# Mutating an antibody Fv against ribosomal protein bS6

The target was small ribosomal subunit protein bS6 from Nitratiruptor sp.

Target sequence: MRHYETLFVLKPTLTDEESKAKFEFIKEVIQNNGGEIVATEDLGVRKLAYPIQKFERGHYYIIYFTAPSHTVLELERIYRITEDVIRFLTIKYETKKDISAWEKMVERAKKLSGQTNSEAKEEANENV

Starting Fv, numbered sequentially along each chain: VH: QVQLQESGPGLVKPSQTLSLTCSFSGFSLSDDDVILGWIRQPSGKGLEWLAYIDYDDDTQYNPSLKSRLTISKDTSKNQVSLKITSVTAADTAVYFCARVGEYGLGYWGQGTLVTVSS VL: DIQMTQSTSSLSASVGDRVTITCRASQRILYLLAWYQQKPGKAVKLLIYYAKKLQSGVPSRFSGSGSGTDYTLTISSLQQEDFATYFCQQMFDWPSTFGQGTKLEIK

Predicted complex (target, then binder):
């Protein structure tokens, strides 16, 4: 089992529901091929530094996972055939230093999810 | 096979408009994935994006310079042009034309020096 | 704007040396970084994209590494033709910004 980070970018023309469905699909590809999802980030729709396939924006997702090496081969194969994915990159973390950096990124990703949940709870309380 | 070449005035007086032309060969602006842009490099300083234009006439400008910049194209002549209004000595630089690709700037011209001086 | 910093403006080295050039971003850029080689009188050449991937036609002595905000370009055994200025570019956000460059000179 190796430590990985994968970044992918979806077409901005997908609805939120469609984007979430595609994100869940990518997580399933990892899980069905021996991987374990450890943390995720949804960075939202962001302006690209330059257009990709005529899109000036894209919806960025990051997945932190552990998996055997063959999982990444299937993941990247799926990325290449999935039309809604306009950019992707997978990073392998191998050394003790790399894994420590990966763990810090995982902690930050989990903290941001918790912070987002706290903001949602505060908003609901204000409405009551 | 892909080639880009900049041409410009060499010397421009302050407050005038600087006009630059990029001539290219080996591809067409009517190709769906073509994006061309302008980058400058003042002497001894870093590179700075100015503007780009795609085959659909969608343009993007550096926000800090946007009010002074106009990028345009002439597809029949295989040319992209940039105008910079109200120039000052700070606009003295080598100006590059480049083609934007998925992975970065794979094709550059050799650059043209423009000096803003009285 | 994302600032790109190359803290070393000039390096001296000899043919055969291993050389490392660094680039730091003011915020994380998700490996969306390119490295370029600039020589006087020649067109700028793309060397590395996505922080680590070698552009077609670039010698394998060039490699890229890094994560988060800190990225490096390495030349494993310097050749005579490698004396040039090297700069990074972030491709994460518009306007795309460049490092100031690191000039690699003969010792």
């Amino acid at each position: 089992m190796r430590h990985y980070e994968t970044l992918f970018v979806l077409k901005p023309t997908l609805t939120d529901e469609e984007s979430k469905a595609k994100f869940e699909f990518i997580k399933e590809v990892i899980q069905n091929n021996g991987g374990e999802i450890v943390a995720t980030e949804d960075l939202g729709v962001r302006k690209l530094a330059y257009p990709i396939q005529k899109f000036e924006r894209g919806h960025y997702y990051i997945i932190y996972f552990t998996a055997p090496s063959h999982t990444v081969l299937e993941l990247e194969r799926i990325y290449r055939i999935t039309e809604d994915v306009i950019r992707f990159l997978t990073i392998k973390y191998e050394t003790k230093k790399d894994i420590s950096a990966w763990e810090k990124m995982v902690e930050r990703a989990k903290k941001l999810s918790g912070q987002t949940n706290s903001e949602a709870k505060e908003e609901a309380n204000e409405n009551v | 096979q892909v080639q880009l070449q900049e041409s410009g005035p060499g010397l421009v007086k302050p407050s005038q408009t600087l006009s630059l032309t990029c001539s290219f060969s080996g591809f067409s602006l009517s190709d769906d994935d073509v994006i061309l842009g302008w980058i400058r490099q003042p002497s001894g300083k870093g590179l700075e994006w100015l503007a780009y234009i795609d085959y659909d006439d969608d343009t993007q400008y550096n926000p800090s310079l946007k009010s002074r910049l106009t990028i345009s194209k002439d597809t029949s002549k295989n040319q992209v042009s940039l105008k910079i209004t109200s120039v000052t000595a700070a606009d003295t630089a080598v100006y590059f034309c480049a083609r934007v690709g998925e992975y970065g700037l794979g094709y550059w011209g050799q650059g043209t020096l423009v000096t803003v001086s009285s | 704007d994302i600032q790109m910093t190359q803290s070393t403006s000039s390096l001296s080295a000899s043919v055969g040396d291993r050389v490392t050039i660094t680039c730091r971003a003011s915020q994380r850029i998700l490996y969306l970084l390119a490295w370029y080689q600039q020589k006087p009188g020649k067109a700028v050449k793309l060397l590395i994209y996505y922080a680590k991937k070698l552009q077609s036609g670039v010698p394998s002595r060039f490699s890229g590494s890094g994560s988060g905000t800190d990225y490096t370009l390495t030349i494993s055994s310097l050749q005579q033709e490698d004396f040039a200025t090297y700069f990074c570019q972030q491709m994460f956000d518009w306007p795309s910004t460049f490092g100031q460059g690191t000039k690699l000179e003969i010792k």

No experiments stand behind these structures or binding outcomes; all are predictions.

## Round 1: light-chain R28L

Light-chain Arg28, in CDR-L1, formed a salt bridge with target Glu41 but sat near the like charge of Arg108. With R28L, the Fv was predicted to bind about as strongly as before.

Leucine lay against the target's tail, Glu126 to Val128, with a backbone hydrogen bond to Glu126. These contacts may have offset the lost salt bridge. The starting design remained the parent.

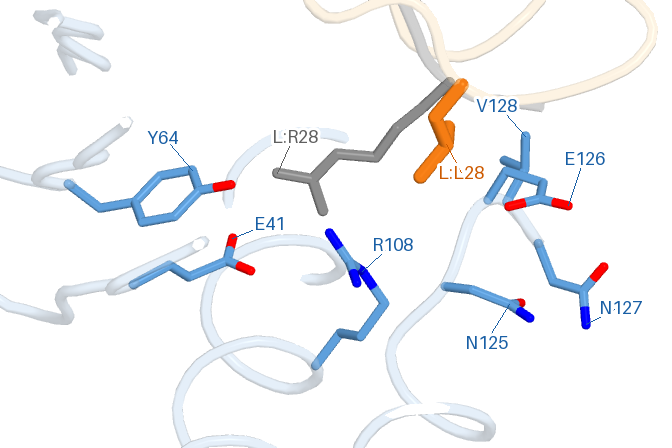
Light-chain R28L, with the old side chain gray, the new one orange and target residues, including Glu41, Arg108 and Glu126, blue. The close-ups each come from a single predicted structure, whose polar contacts are dashed; a bond that most other predictions lack is treated as absent in the text.

## Round 2: light-chain W94L

Light-chain Trp94, in CDR-L3, rested on target Ala49. Predicted affinity after W94L was essentially unchanged, and the parent stayed.

Leucine only grazed target Leu48 and Ala49, suggesting that the large indole's packing had contributed little.

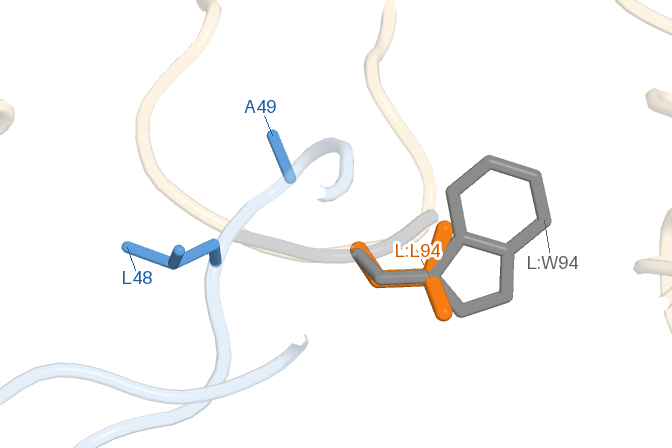
Light-chain W94L beside target Leu48 and Ala49.

## Round 3: light-chain W94Y

The same tryptophan on target Ala49 next became tyrosine. The computed outcome was a gain in binding, and W94Y entered the parent.

Tyr94 packed against target Lys47, and their backbones formed a hydrogen bond. Nearby, light-chain Asp93 gained a salt bridge to target Arg46, and light-chain Met91 a backbone hydrogen bond to target Arg87. The smaller ring may have let the whole loop settle better.

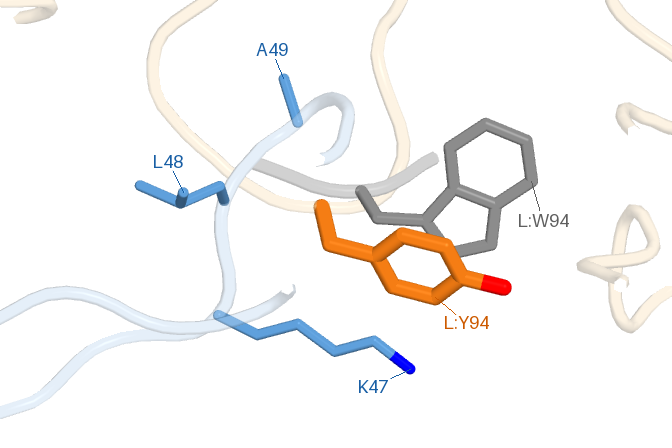
Light-chain W94Y beside target Lys47, Leu48 and Ala49.

## Round 4: light-chain S96Y

Light-chain Ser96, also in CDR-L3, touched target Tyr50. Relative to the parent, S96Y greatly weakened the predicted association and was discarded.

The complex could not be modelled with confidence, so no contacts explain the loss. A bulky, rigid ring may simply not fit here.

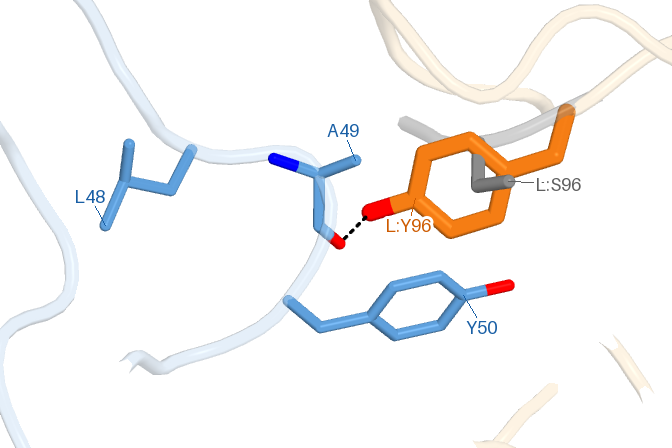
Light-chain S96Y with target Leu48, Ala49 and Tyr50.

## Round 5: light-chain S96I

Isoleucine then replaced that serine against target Tyr50. With S96I, the Fv was expected to bind about as well as the parent, which was retained.

Ile96 reached both Ala49 and Tyr50 on the target, while light-chain Gln89 lost its hydrogen bond to that tyrosine. Extra packing perhaps balanced the polar loss.

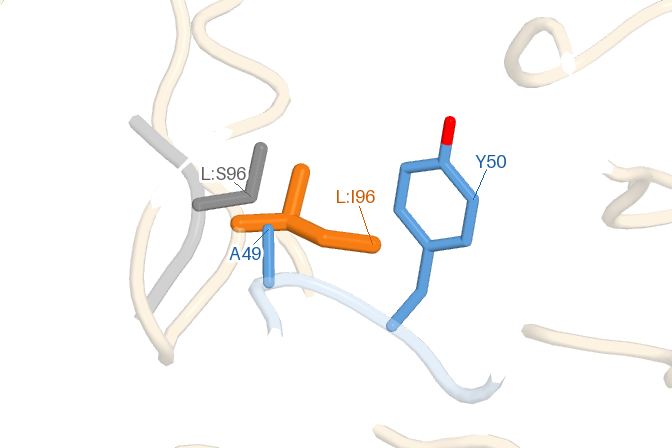
Light-chain S96I beside target Ala49 and Tyr50.

## Round 6: light-chain D93S

Light-chain Asp93 held the CDR-L3 salt bridge to target Arg46. Modelled affinity after D93S was about the same, so aspartate stayed.

Serine made only glancing contact, and light-chain Tyr94 lost its backbone bond to target Lys47. A new salt bridge between heavy-chain Asp33 and target Lys54 may have compensated.

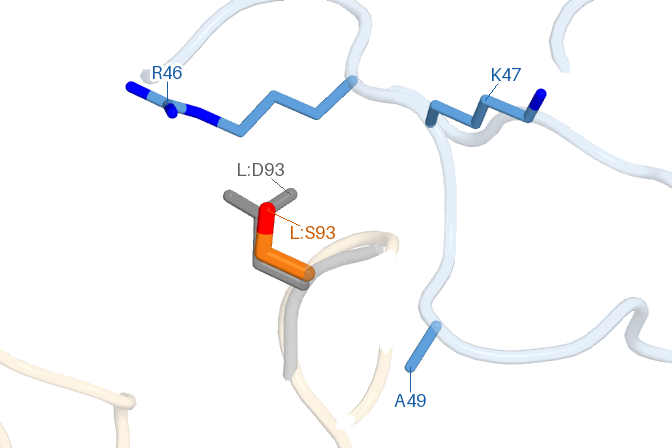
Light-chain D93S near target Arg46, Lys47 and Ala49.

## Round 7: heavy-chain I35M

Heavy-chain Ile35, in CDR-H1, sat against target Pro51. The predicted outcome of I35M was no real change in binding, and it was not kept.

Methionine touched target Tyr50 as well as Pro51, but heavy-chain Tyr55 came off target Lys54. Either hydrophobic side chain seemed adequate for covering the proline.

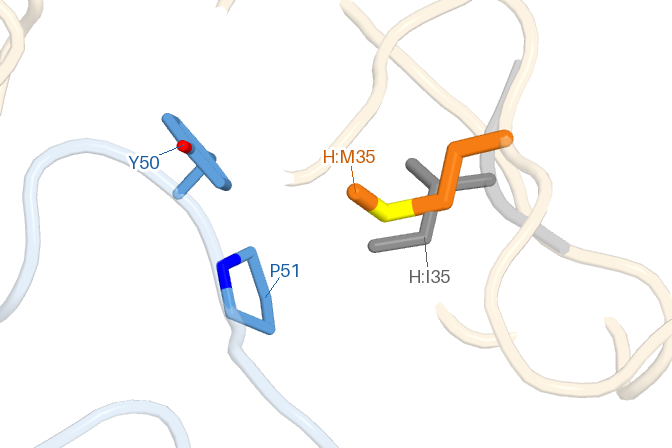
Heavy-chain I35M beside target Tyr50 and Pro51.

## Round 8: light-chain S96G

S96G removed the small light-chain side chain that touched target Tyr50. Relative to the parent, it left the computed association about level and was set aside.

Glycine scarcely met the target, while heavy-chain Tyr52 and Gln60 picked up contacts nearby. The serine side chain was apparently dispensable.

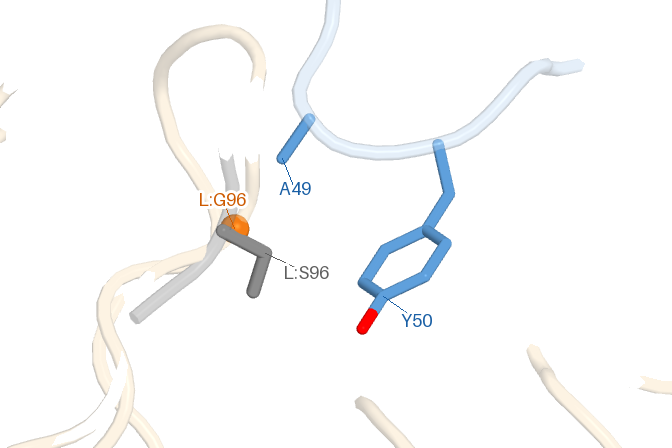
Light-chain S96G near target Ala49 and Tyr50.

## Round 9: heavy-chain D33T + light-chain Y50M + F92T + Y94E

Heavy-chain Asp33 skimmed target Gln53 and Lys54. In the light chain, Tyr50 rested on target Leu89, Phe92 on target Arg46 and Tyr60, and Tyr94 on target Lys47. With all four mutated, the Fv was predicted to bind far less strongly, and the parent stood.

Heavy-chain Thr33 found no stable contact. Light-chain Met50 still reached target Leu89 and Glu94 paired with target Lys47, but the backbone bond there disappeared and light-chain Thr92 hardly engaged. Stripping aromatics from CDR-L3 plausibly hurt, though no single mutation could be blamed.

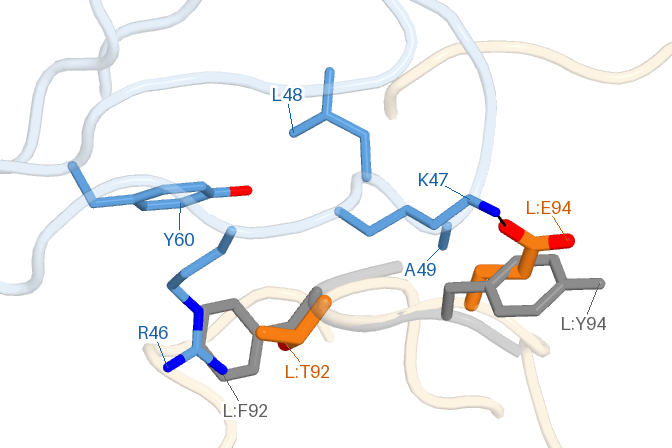
Light-chain F92T + Y94E with target Arg46, Lys47 and Tyr60.

## Round 10: light-chain Y31W

Light-chain Tyr31, in CDR-L1, lay on target Leu89 and Ile91 and hydrogen-bonded to Tyr93. Predicted affinity after Y31W improved slightly, making this the new parent.

Tryptophan gave up the hydrogen bond but packed against all three residues, and light-chain Phe92 gained a backbone hydrogen bond with target Tyr60. The broader ring probably covered this hydrophobic strand a little better.

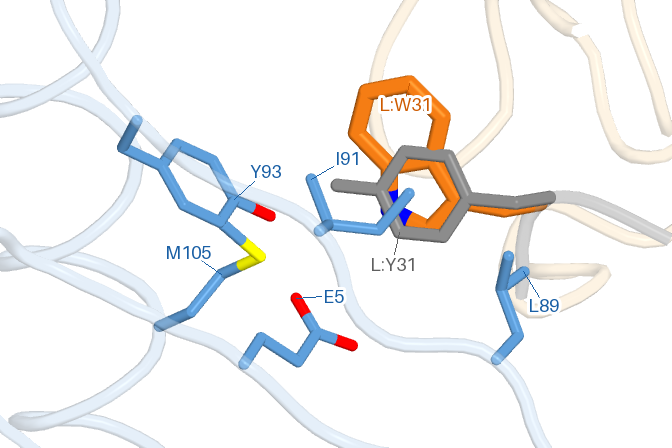
Light-chain Y31W beside target Leu89, Ile91 and Tyr93.

## Round 11: light-chain D93S

D93S returned in the new parent, where light-chain Asp93 still paired with target Arg46. The modelled outcome was again no appreciable change in binding, and aspartate remained.

Serine lost the pairing, while target Lys54 traded a salt bridge with heavy-chain Asp56 for one with Asp33. In both backgrounds, the bridge to target Arg46 looked optional.

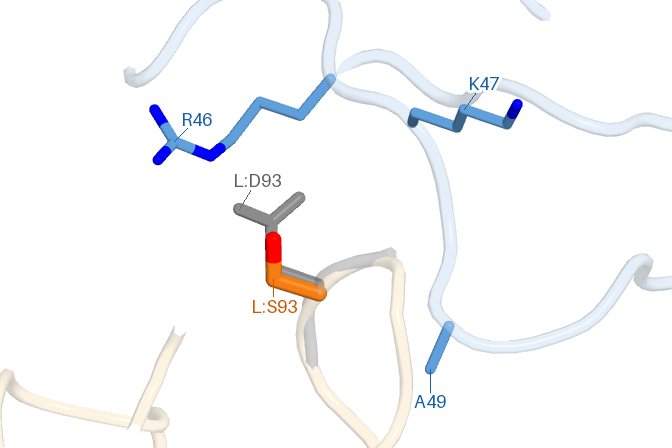
Light-chain D93S with target Arg46, Lys47 and Ala49.

## Round 12: heavy-chain E102Q

Heavy-chain Glu102, in CDR-H3, shared a backbone hydrogen bond with target Arg87. Compared with the parent, E102Q did not noticeably alter the predicted association and was dropped.

Glutamine kept that bond and added packing against target Ile52, while heavy-chain Ile35 and Tyr52 slipped off target Pro51. The negative charge seemed unnecessary here.

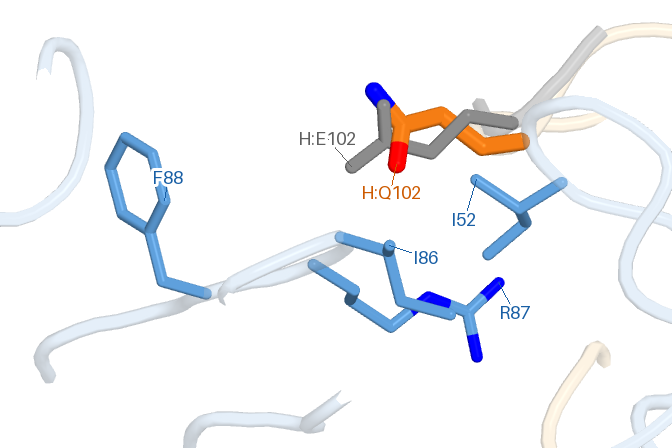
Heavy-chain E102Q near target Ile52 and Arg87.

## Round 13: heavy-chain D56E + Q60W + light-chain K52Q + Q90Y

Heavy-chain Asp56 formed a salt bridge with target Lys54, and heavy-chain Gln60 a hydrogen bond with target Glu56. Light-chain Lys52 brushed target Ile91 and Lys92, while light-chain Gln90 had no lasting contact. Computed affinity after the four mutations was sharply reduced, and none was kept.

Heavy-chain Glu56 preserved the bridge, and Trp60 lay against target Pro51 and Glu56. Light-chain Gln52 reached target Ile91, and Tyr90 hydrogen-bonded to target Arg46. However, heavy-chain Ile35 and Tyr52 lost target Pro51, and Tyr52 also lost target Tyr50. The two new rings may have distorted the fit, but the contacts alone did not explain so large a drop.

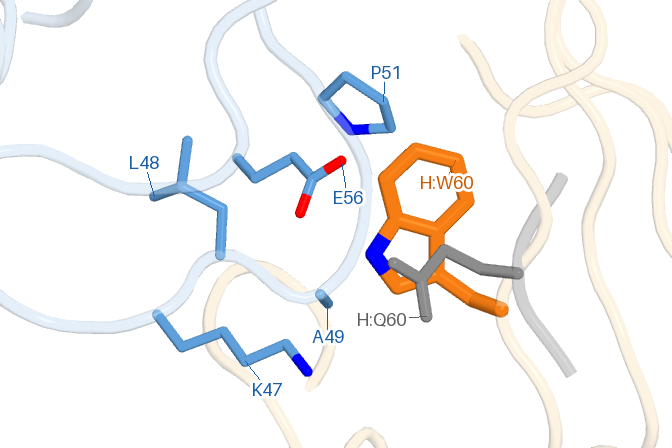
Heavy-chain Q60W with target Lys47, Pro51 and Glu56.

## Round 14: heavy-chain Q60E + light-chain L30F + W31N + S96L

Heavy-chain Gln60 hydrogen-bonded to target Glu56. In the light chain, Leu30 touched target Leu7, Tyr60 and Ile62; Trp31 covered target Leu89, Ile91 and Tyr93; and Ser96 met target Tyr50. The predicted outcome was a slight gain in binding, and all four mutations were carried forward.

Heavy-chain Glu60 formed a salt bridge with target Lys47, despite sitting near target Glu56. Light-chain Phe30 packed against target Leu7, Leu43 and Ile62, and light-chain Leu96 against target Ala49 and Tyr50. Light-chain Asn31 retained only target Ile91. The new packing and charge pair may together have outweighed the lost tryptophan surface.

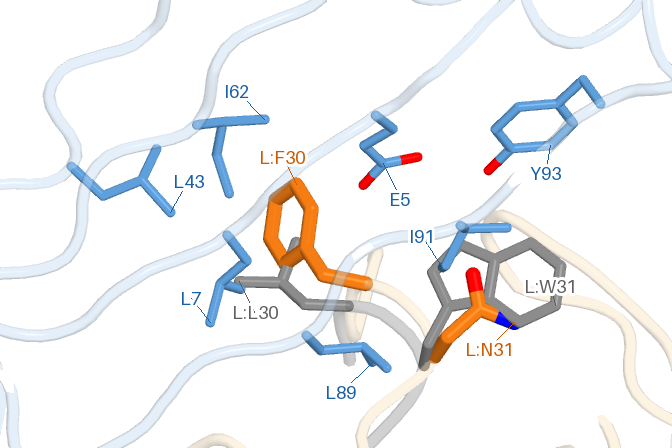
Light-chain L30F + W31N with target Leu7, Leu43, Ile62 and Ile91.

## Round 15: heavy-chain E102F

In this parent, heavy-chain Glu102 only grazed target Tyr50. With E102F, the Fv was expected to bind about as strongly, so glutamate stayed.

Phenylalanine packed against target Ile52 and made a backbone hydrogen bond to target Tyr50, while light-chain Tyr50 lost its hydrogen bond to target Arg87. As with glutamine, reaching Ile52 seemed to bring no net benefit.

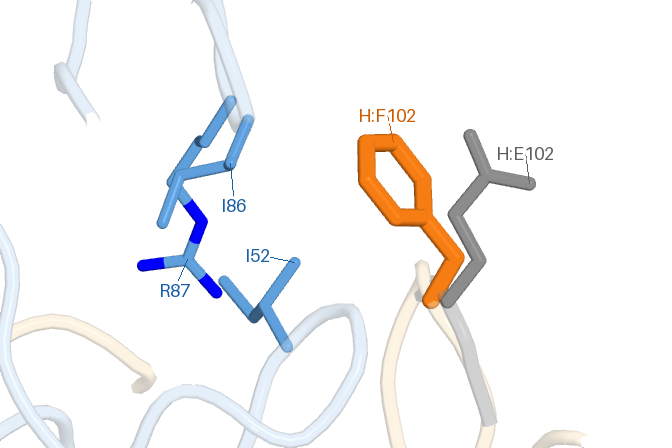
Heavy-chain E102F near target Ile52, Ile86 and Arg87.

## Round 16: heavy-chain E102D + light-chain N31Y + M91H + Y94W

Heavy-chain Glu102 lightly touched target Tyr50. In the light chain, Asn31 met target Ile91, Met91 engaged target Tyr50 and Arg87, and Tyr94 held target Lys47. Relative to the parent, the combination greatly weakened the modelled association and was rejected.

Heavy-chain Asp102 and light-chain His91 both hydrogen-bonded to target Tyr50. Light-chain Tyr31 bonded to target Tyr93, and light-chain Trp94 kept the backbone bond to target Lys47. Heavy-chain Gly104 and light-chain Tyr50 lost hydrogen bonds, but the contacts offered no clear cause. Undoing W94Y or placing a polar ring at light-chain position 91 could have contributed.

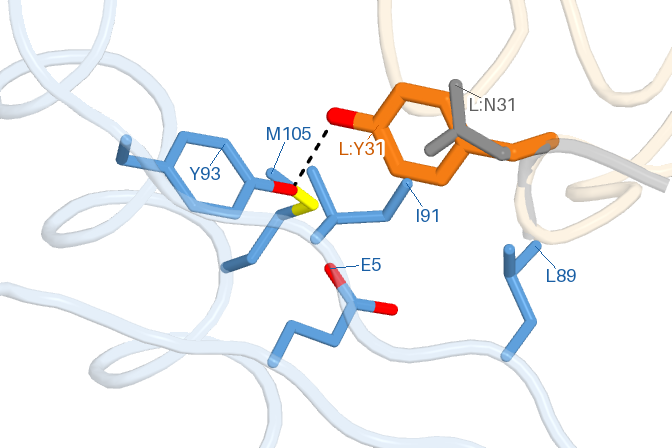
Light-chain N31Y beside target Leu89, Ile91 and Tyr93.

## Round 17: heavy-chain D33E + Y52L + Y103M + light-chain R28H

Heavy-chain Tyr52 rested on target Pro51, while heavy-chain Asp33 and Tyr103 skimmed target Lys54 and Tyr50, respectively. Light-chain Arg28 paired with target Glu41 and lay against Arg108. Predicted affinity after these mutations was reduced, and the parent stood.

None of the new heavy-chain residues made substantial contact. Light-chain His28 kept target Arg108 but lost the salt bridge, and light-chain Leu32 came off target Arg87. Thinner packing around target Pro51 and Arg87 was one possible cause.

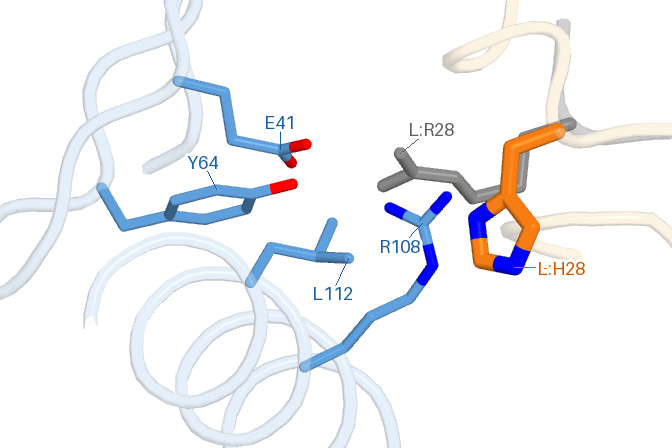
Light-chain R28H with target Glu41, Tyr64 and Arg108.

## Round 18: light-chain F92P

Light-chain Phe92 packed against target Leu43, Arg46 and Tyr60, with a backbone hydrogen bond to the last. The computed outcome of F92P was no real change in binding, and phenylalanine was retained.

Proline still touched target Tyr60 and gained a backbone-to-backbone bond with target Ala49, although light-chain Met91 lost contacts. The new bond and a stiffer loop may have made up for the missing aromatic ring.

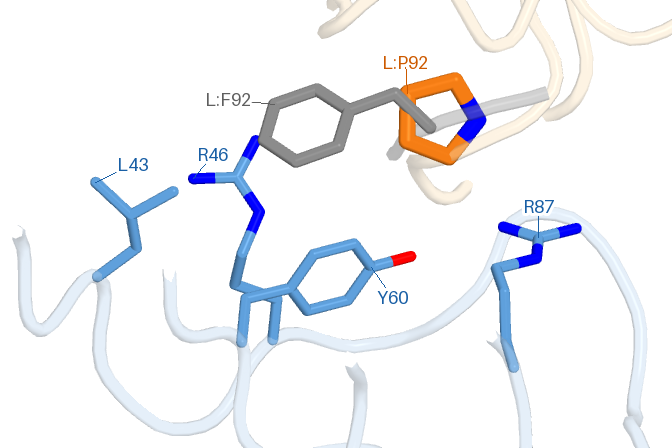
Light-chain F92P near target Leu43, Arg46 and Tyr60.

## Round 19: heavy-chain Y52D + E102Y + light-chain M91E + Y94E

Heavy-chain Tyr52 covered target Pro51, and heavy-chain Glu102 brushed target Tyr50. Light-chain Met91 contacted target Tyr50 and Arg87, and light-chain Tyr94 held target Lys47. With these four mutations, the Fv was predicted to bind much less strongly, and none was adopted.

Heavy-chain Tyr102 reached target Tyr50, Ile52, Arg87 and Phe88, but heavy-chain Asp52 and Ile35 no longer covered target Pro51. Light-chain Glu91 put a charge against target Tyr50. Light-chain Glu94 lost the backbone bond and paired with target Lys47, which lost its bridge to heavy-chain Glu60. Acids are costly to pull out of water, so placing three at packing positions probably hurt, though their effects were not separated.

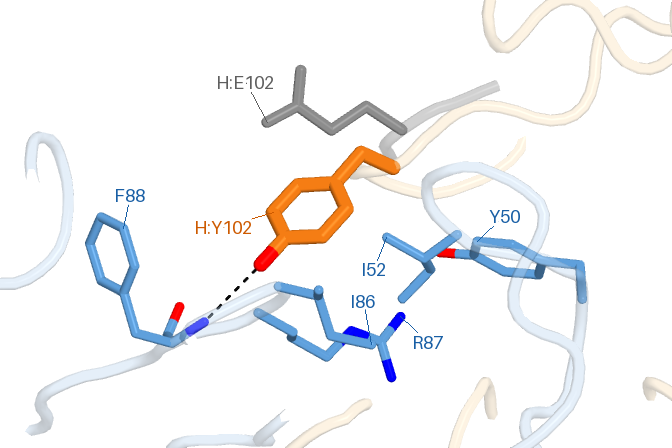
Heavy-chain E102Y with target Tyr50, Ile52, Arg87 and Phe88.

## The resulting design: heavy-chain Q60E + light-chain L30F + Y31N + W94Y + S96L

The round 14 parent was the best overall. Its interface was confidently modelled, and its predicted binding was far better than the starting design's.

Final sequence: VH: QVQLQESGPGLVKPSQTLSLTCSFSGFSLSDDDVILGWIRQPSGKGLEWLAYIDYDDDTEYNPSLKSRLTISKDTSKNQVSLKITSVTAADTAVYFCARVGEYGLGYWGQGTLVTVSS VL: DIQMTQSTSSLSASVGDRVTITCRASQRIFNLLAWYQQKPGKAVKLLIYYAKKLQSGVPSRFSGSGSGTDYTLTISSLQQEDFATYFCQQMFDYPLTFGQGTKLEIK

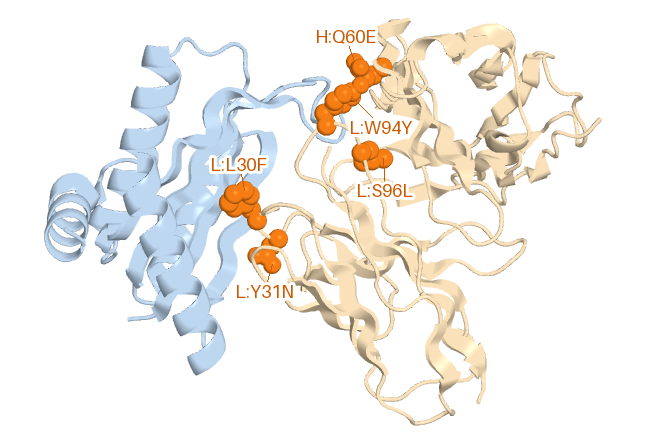
The whole final complex, with the target pale blue, the binder pale orange and side chains that differ from the start as orange spheres.

## What bS6 wants from a binder

The predictions favored uncharged packing around the target's Lys47 to Pro51 stretch. Heavy-chain Ile35 and Tyr52 covered target Pro51, while heavy-chain Val100 and light-chain Met91 and Leu96 met target Tyr50. Tyrosine at light-chain position 94, against target Lys47, gave the clearest gain from a single mutation. Light-chain position 96 accepted small or aliphatic residues.

On the target's strands, the favored design set light-chain Phe30 and Phe92 against the hydrophobic surface around target Leu43, though proline also served at 92. Light-chain position 31 slightly preferred tryptophan to tyrosine, yet allowed asparagine in combination. Heavy-chain Asp54, Asp56 and Glu60 complemented target Lys54 and Lys47, whereas the salt bridges from light-chain positions 28 and 93 were individually replaceable.

The predictions argued against tyrosine at light-chain position 96. They also disfavored combinations that removed heavy-chain Tyr52, replaced light-chain Met91 or Tyr94, or added large rings at both heavy-chain 60 and light-chain 90. Extra contacts from heavy-chain position 102 brought no predicted gain.